Side-chain replacements in a minibinder against a Clostridioides DUF4116 protein

The target is a DUF4116 domain-containing protein from Clostridioides, possibly a single domain of it: MQHEINLKRVSENGLYLKEVKEQTEDICLESVRQNGVYLYFVKNQTDDICREALKSNASAIYFIDSKKIDEYIEKFNIRELKATDTNKGVIAVKENGEWLFSLDCQKNISKDEFIDMIYNMDNVNKQIYTDFIENLG

The starting binder has 75 residues: MEELRELLESYGFVPEAQELMQELLDYVEENGEAEPFMEDNRERFDEVFDGLSDDDEMDLKFLSLAIEIKRYLRQ

Computed backbone of the complex, before any changes:
Amino acid sequence: MQHEINLKRVSENGLYLKEVKEQTEDICLESVRQNGVYLYFVKNQTDDICREALKSNASAIYFIDSKKIDEYIEKFNIRELKATDTNKGVIAVKENGEWLFSLDCQKNISKDEFIDMIYNMDNVNKQIYTDFIENLG
Amino acid sequence: MEELRELLESYGFVPEAQELMQELLDYVEENGEAEPFMEDNRERFDEVFDGLSDDDEMDLKFLSLAIEIKRYLRQ
């Protein structure tokens, strides 16, 4: 009964995970599928939870247990464009042969969406972002 | 630490919130992490992020800051 209530509430809003006392894997999965940075609230990270978090928001890599982070960087082909005073940070993840991009810690967007956002940026060196994309292969 | 201070200022740490910002900077310098301080002081951070009209936006801003501090510390 409490499990069904928690799952329903998390399905309605993934941030409810922070209120859940008994976190089961299915509840955690439901949360991180909505936004991978909700991994922050997960008490016991499993491979499936971390995988789903990265598919949802590649910036979740920063919340993965330090003992596992190198494994996931390699497994998911994690790439980083470091933020500077002239560009925003970007984390890229490759899932099912497709590159997904977390710009400025936001939920993953497609390559086409990322290119469109770059095109619409004002007063920025767009070349740094296009170089990042080209270097992904 | 000047780079971290600039990051925090970009998150809207106005002059009235300078004590919280300095406490966070001191904590990070001493401990090499931010999350325990941020969780212990969550209500104060929520006040800094007030100007977002939605509790979910405050939570996301909080998580975004935590990520940016981790990114800074990994350099």

The site is a largely helical surface where target Leu15, Val37, Tyr38, Tyr40, Phe41, Tyr62 and Phe63 offer aliphatic and aromatic side chains, alongside the charged Lys18 and Glu80. The binder meets it with helix 4 and part of helix 3. All structures and outcomes here are computed, and none has been confirmed by experiment. Each variant is made from the running best, initially the starting binder, and compared with it.

Q: In binder helix 4, Ser64 grazes target Cys105 and Arg74 rests against target Tyr62. What do Ser64→Met and Arg74→Met do together?

A: Predicted affinity falls, and the pair is dropped. The variant cannot be placed reliably on the target, so its contacts are unknown, and neither replacement can be blamed alone.

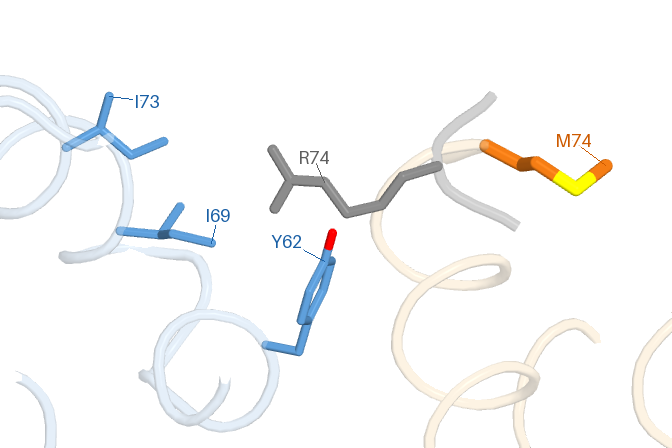
Binder Arg74→Met is laid onto the earlier pose, with the old side chain gray, the new one orange, and target Tyr62, Ile69 and Ile73 blue. Only one of the repeated predictions is pictured each time, with dashes for its possible hydrogen bonds; the text goes by what most predictions agree on, which may be fewer bonds.

Q: Binder Leu52, in helix 3, has no consistent contact with the target. How does Leu52→Met fare?

A: It is predicted to be harmless but brings no gain, so leucine stays. Methionine finds no lasting partner either, which probably explains the indifference.

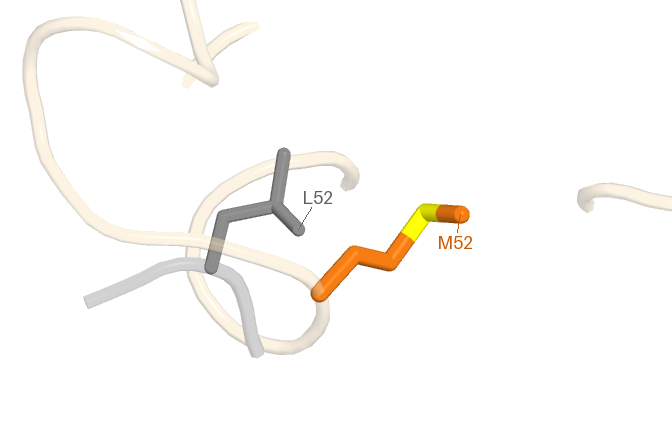
Binder Leu52→Met is shown, with no target residue near enough to draw.

Q: Binder Leu63, in helix 4, sits among target Val37, Tyr40, Phe41 and Phe63. What follows from Leu63→Met?

A: Predicted affinity is about level, and the running best stands. Methionine lies in much the same patch, touching target Tyr38 in place of Tyr40, while Tyr40 trades binder Glu35 and Glu39 for Met38. In this setting, a flexible hydrophobic chain seems an adequate substitute.

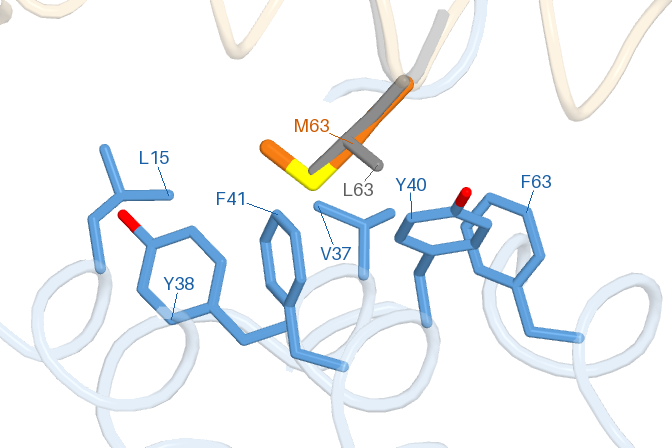
Binder Leu63→Met appears among target Leu15, Val37, Tyr38, Tyr40, Phe41 and Phe63.

Q: Binder Glu39, in helix 3, touches and hydrogen-bonds to target Tyr40. Binder Arg71, in helix 4, does the same with target Tyr62 and forms a salt bridge to Glu80. What about Glu39→Phe with Arg71→Lys?

A: This variant is expected to be a weaker binder and is set aside. No dependable pose emerges. Phenylalanine cannot supply glutamate's hydrogen bond, and lysine lacks arginine's flat guanidinium group, so either could contribute.

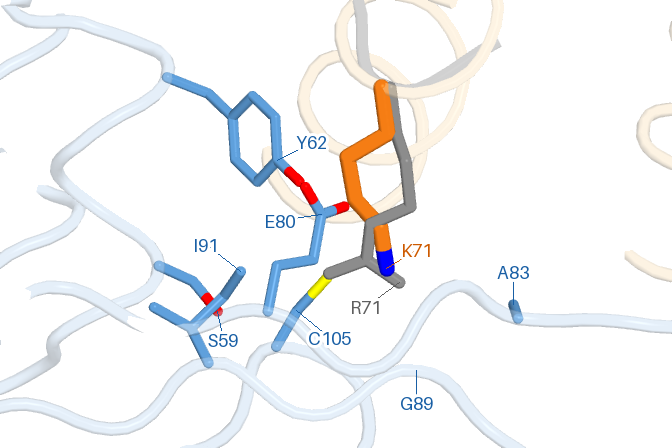
Binder Arg71→Lys is laid onto the earlier pose, near target Ser59, Tyr62, Glu80 and Cys105.

Q: Binder Asp59, in helix 4, lies against target Leu15 and forms a salt bridge with target Lys18. What does Asp59→His do?

A: Predicted affinity rises sharply, and this becomes the running best. Histidine gives up the salt bridge but presses against both target residues. Binder Phe49 now reaches target Tyr40 and Phe41, and binder Met38 takes over from Glu35 and Glu39 at Tyr40. A largely uncharged ring may suit the neighbourhood of Leu15 better than a carboxylate, which is costly to shield from water.

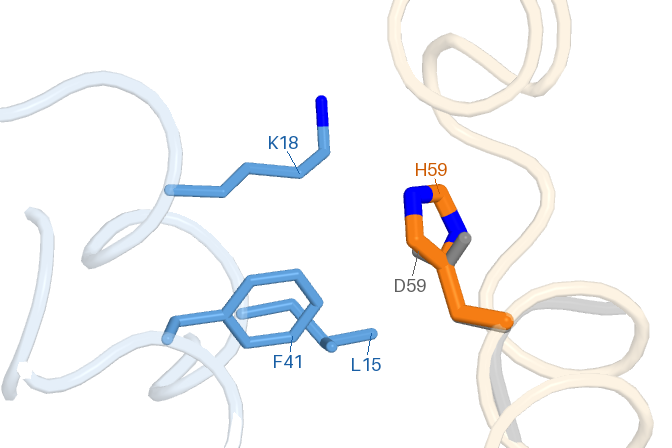
Binder Asp59→His is shown beside target Leu15, Lys18 and Phe41.

Q: With His59 carried forward, binder Ile67 in helix 4 nestles against target Ser59, Tyr62, Phe63 and Cys105. What is the effect of Ile67→Pro?

A: The variant is predicted to bind far worse, so isoleucine stays. Its placement on the target is uncertain. Proline lacks the backbone hydrogen needed for helical hydrogen bonding, so it probably distorts helix 4 while also removing a central hydrophobic side chain.

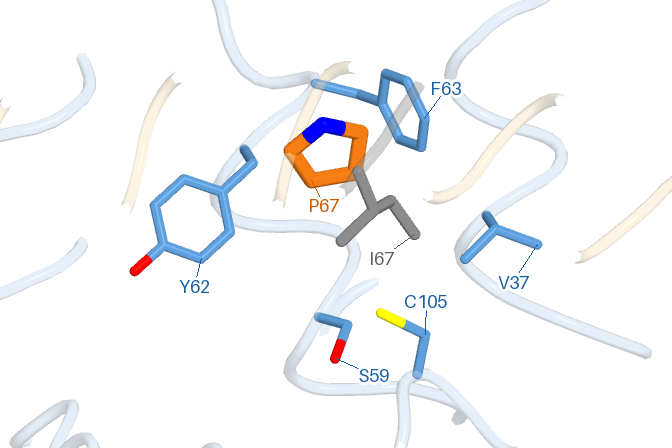
Binder Ile67→Pro is shown with target Val37, Ser59, Tyr62, Phe63 and Cys105.

Q: Binder Leu52 still has no regular partner on the target. What does Leu52→Met do alongside His59?

A: Predicted affinity again hardly moves, and the replacement is not kept. Methionine likewise makes no steady contact, suggesting that this position has little part in recognition.

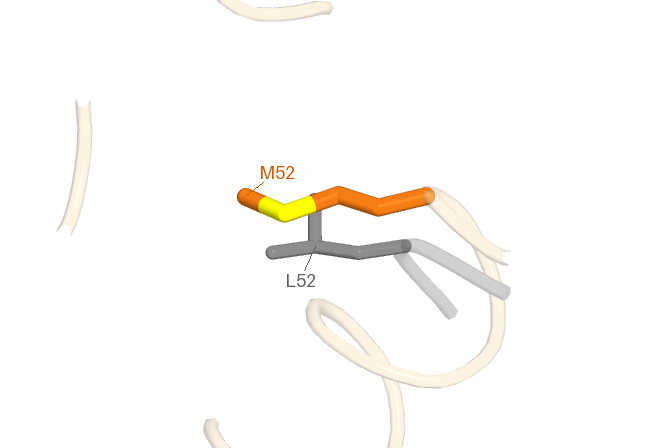
Binder Leu52→Met appears without target residues, as none is close enough.

Q: In the running best, binder Leu63 touches target Val37, Tyr38, Tyr40, Phe41 and Phe63. How does Leu63→Met fare here?

A: This time it is predicted to be very harmful, and leucine is retained. Methionine misses target Tyr38. Binder Asp56 leaves target Asn13 and Leu15, and target Lys18 exchanges its contact with binder His59 for a salt bridge to binder Asp50. The fit adopted with His59 may depend more on leucine's shape: a replacement tolerated in one background need not be tolerated in another.

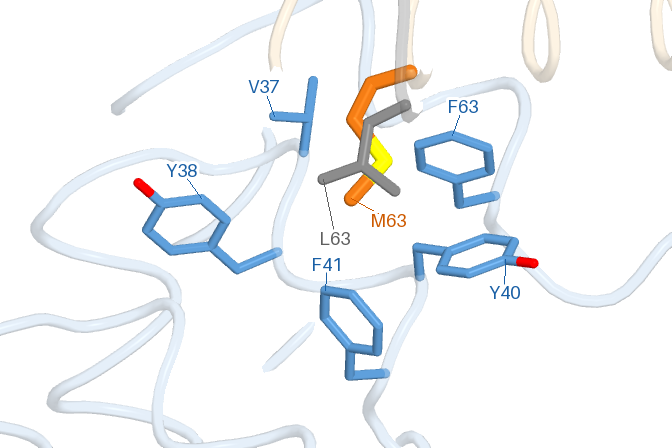
Binder Leu63→Met is shown against target Val37, Tyr38, Tyr40, Phe41 and Phe63.

Q: Binder Glu68, in helix 4, sits near another negative charge, target Asp104. What comes of Glu68→Tyr?

A: Predicted affinity falls, so glutamate stays. Tyrosine hydrogen-bonds to target Asp104 and leans on Cys105. These contacts look favorable and do not explain the result.

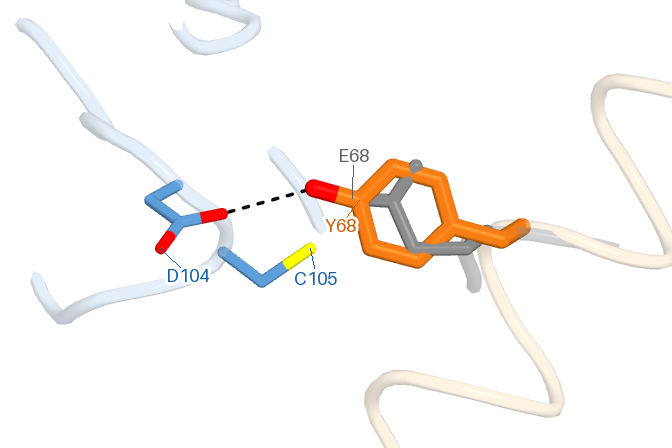
Binder Glu68→Tyr appears next to target Asp104 and Cys105.

Q: Binder Ser64 makes only glancing contact with target Cys105. What happens with Ser64→Tyr?

A: The variant is expected to be a weaker binder and is not carried forward. Tyrosine makes fuller contact with target Cys105. Its bulk may be awkward here, although the contacts show no clear cause.

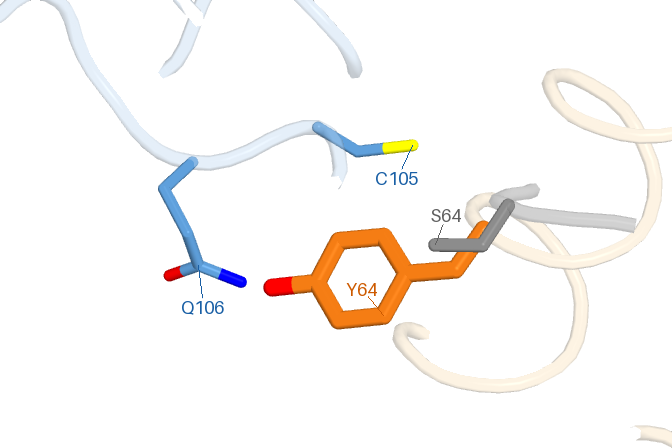
Binder Ser64→Tyr is shown beside target Cys105 and Gln106.

Q: Binder Met38, in helix 3, rests on target Tyr40, and binder Arg71 on target Tyr62. How do Met38→Gln and Arg71→Glu fare together?

A: Predicted affinity falls steeply, and both are discarded. There is no trustworthy pose to inspect. Glutamine makes a hydrophobic contact more polar, and glutamate could be repelled by target Glu80, but their effects cannot be separated.

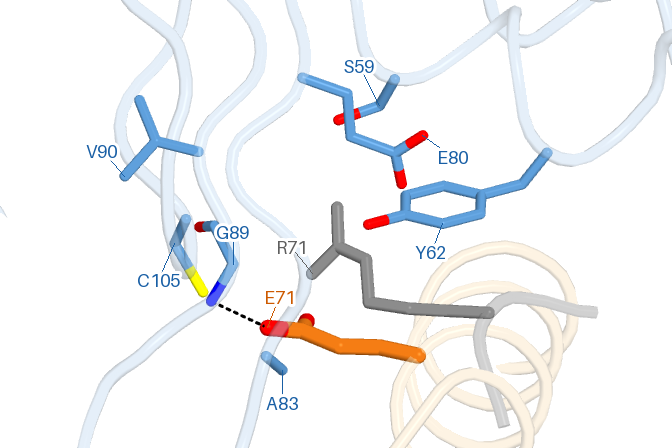
Binder Arg71→Glu is shown with target residues including Ser59, Tyr62, Glu80 and Cys105.

Q: Binder Leu63 occupies the patch of target Val37, Tyr38, Tyr40, Phe41 and Phe63, while binder Arg74 touches target Tyr62 and pairs with Asp70. What do Leu63→Trp and Arg74→Leu do?

A: The pair is predicted to be very harmful, leaving the running best unchanged. Tryptophan reaches the same target residues, but the binder shifts, parting its Phe49 from target Tyr40 and its Asp56 from target Asn13 and Leu15. Binder Leu74 merely brushes target Ser66. Crowding by the large ring, the lost salt bridge, or both may be responsible.

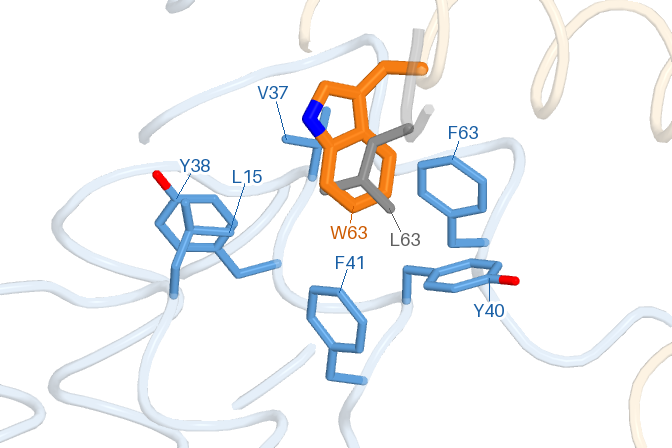
Binder Leu63→Trp appears among target Leu15, Val37, Tyr38, Tyr40, Phe41 and Phe63.

Q: Binder Asp56, in helix 4, hydrogen-bonds to target Asn13 and touches Leu15, while binder Glu68 remains near target Asp104. What results from Asp56→Ser with Glu68→Leu?

A: The variant is predicted to bind about as well, and is not adopted. Serine loses the hydrogen bond and only skims target Leu15, while leucine meets target Cys105. Some packing on target Tyr38 and Tyr40 also disappears. Both replacements may matter little, or a gain may offset a loss.

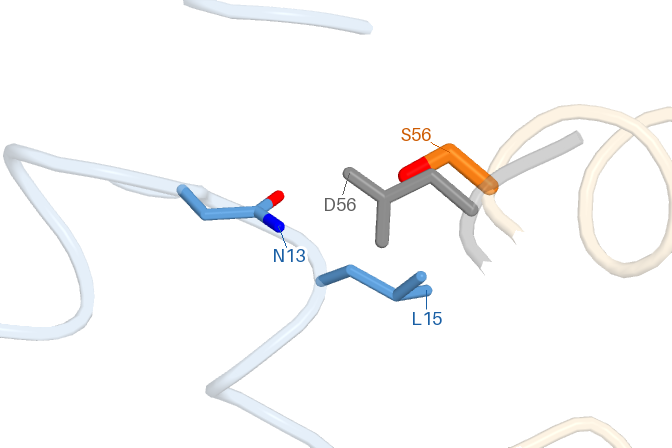
Binder Asp56→Ser is shown near target Asn13 and Leu15.

Q: In helix 4, binder His59 lies against target Leu15 and Lys18, and binder Ala66 against target Phe63. What do His59→Ile and Ala66→Leu do together?

A: The variant is expected to be a much stronger binder and becomes the running best. Isoleucine keeps the contact with target Leu15 but not Lys18, and leucine spans target Tyr40 and Phe63. Binder Met38 and Phe62 withdraw from Tyr40, and binder Leu63 from target Val37. Better hydrophobic matching is a plausible reason, though neither replacement can take the credit alone.

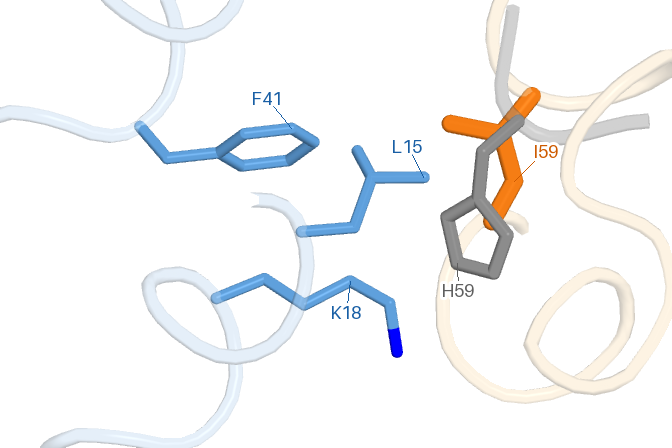
Binder His59→Ile appears beside target Leu15, Lys18 and Phe41.

Q: With Ile59 and Leu66 in place, binder Phe49 in helix 3 touches target Tyr40 and Phe41, and binder Leu63 touches these and target Phe63. What about Phe49→Asp with Leu63→Ile?

A: Predicted affinity falls a long way, and neither is kept. Aspartate stays against both rings and hydrogen-bonds to target Tyr40, and isoleucine adds target Val37, but binder Arg71 loses its salt bridge to target Glu80. A charge against aromatic rings may be costly, as may isoleucine's branching near the helical backbone.

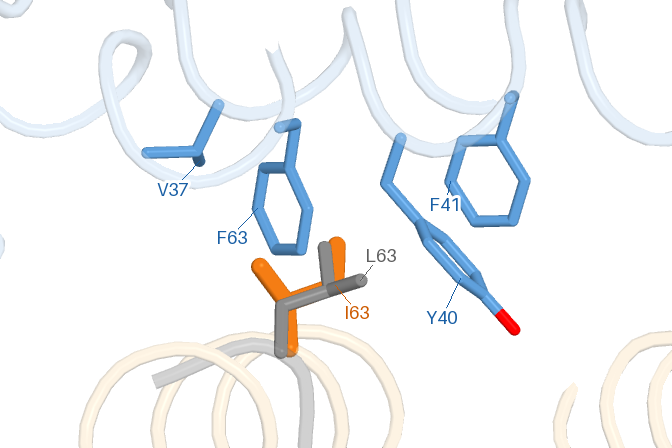
Binder Leu63→Ile is shown against target Val37, Tyr40, Phe41 and Phe63.

Q: Binder Asp56 still hydrogen-bonds to target Asn13 and touches Leu15. How does Asp56→Glu fare?

A: It is predicted to be harmless, with no advantage, so aspartate stays. Glutamate keeps the contact with target Leu15 but loses the hydrogen bond, and binder Leu63 regains target Val37. As with the serine variant, this suggests that the bond to Asn13 is dispensable.

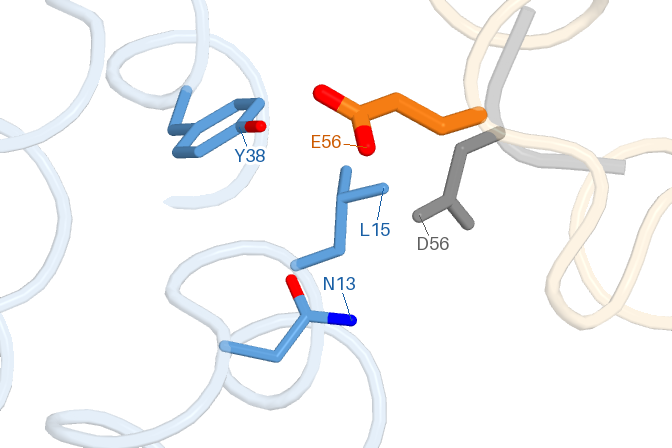
Binder Asp56→Glu appears with target Asn13, Leu15 and Tyr38.

The best design overall carries Asp59→Ile and Ala66→Leu, and is predicted to bind far better than the start: MEELRELLESYGFVPEAQELMQELLDYVEENGEAEPFMEDNRERFDEVFDGLSDDDEMILKFLSLLIEIKRYLRQ

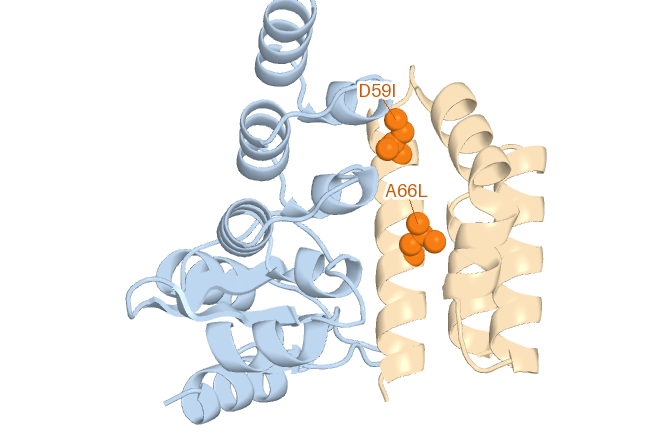
The whole final complex has the target in pale blue and the binder in pale orange, with side chains that differ from the start as orange spheres.

For this target, the predictions favor an unbroken helix with a hydrophobic face. Binder Ile59 covers target Leu15, binder Leu63 and Leu66 share the aromatic patch of target Tyr40, Phe41 and Phe63, and binder Ile67 extends the face to target Val37, Tyr62 and Cys105. Binder Phe49 joins the patch from helix 3. Position 59 does better with a side chain that packs than with aspartate, even at the price of a salt bridge. Isoleucine there and leucine at 66 are supported as a pair, and leucine is the safest choice at 63.

Toward the helix's end, the predictions favor keeping binder Arg71 and Arg74, which lie against target Tyr62 and pair with target Glu80 and Asp70, respectively. The evidence for these arginines and for Phe49 comes only from combined replacements. Binder positions 52 and 56 tolerate the modest changes tried. The choices to avoid in the binder are proline at 67, tyrosine at 64 or 68, a reshaped side chain at 63 and, more tentatively, a negative charge at 49 or 71.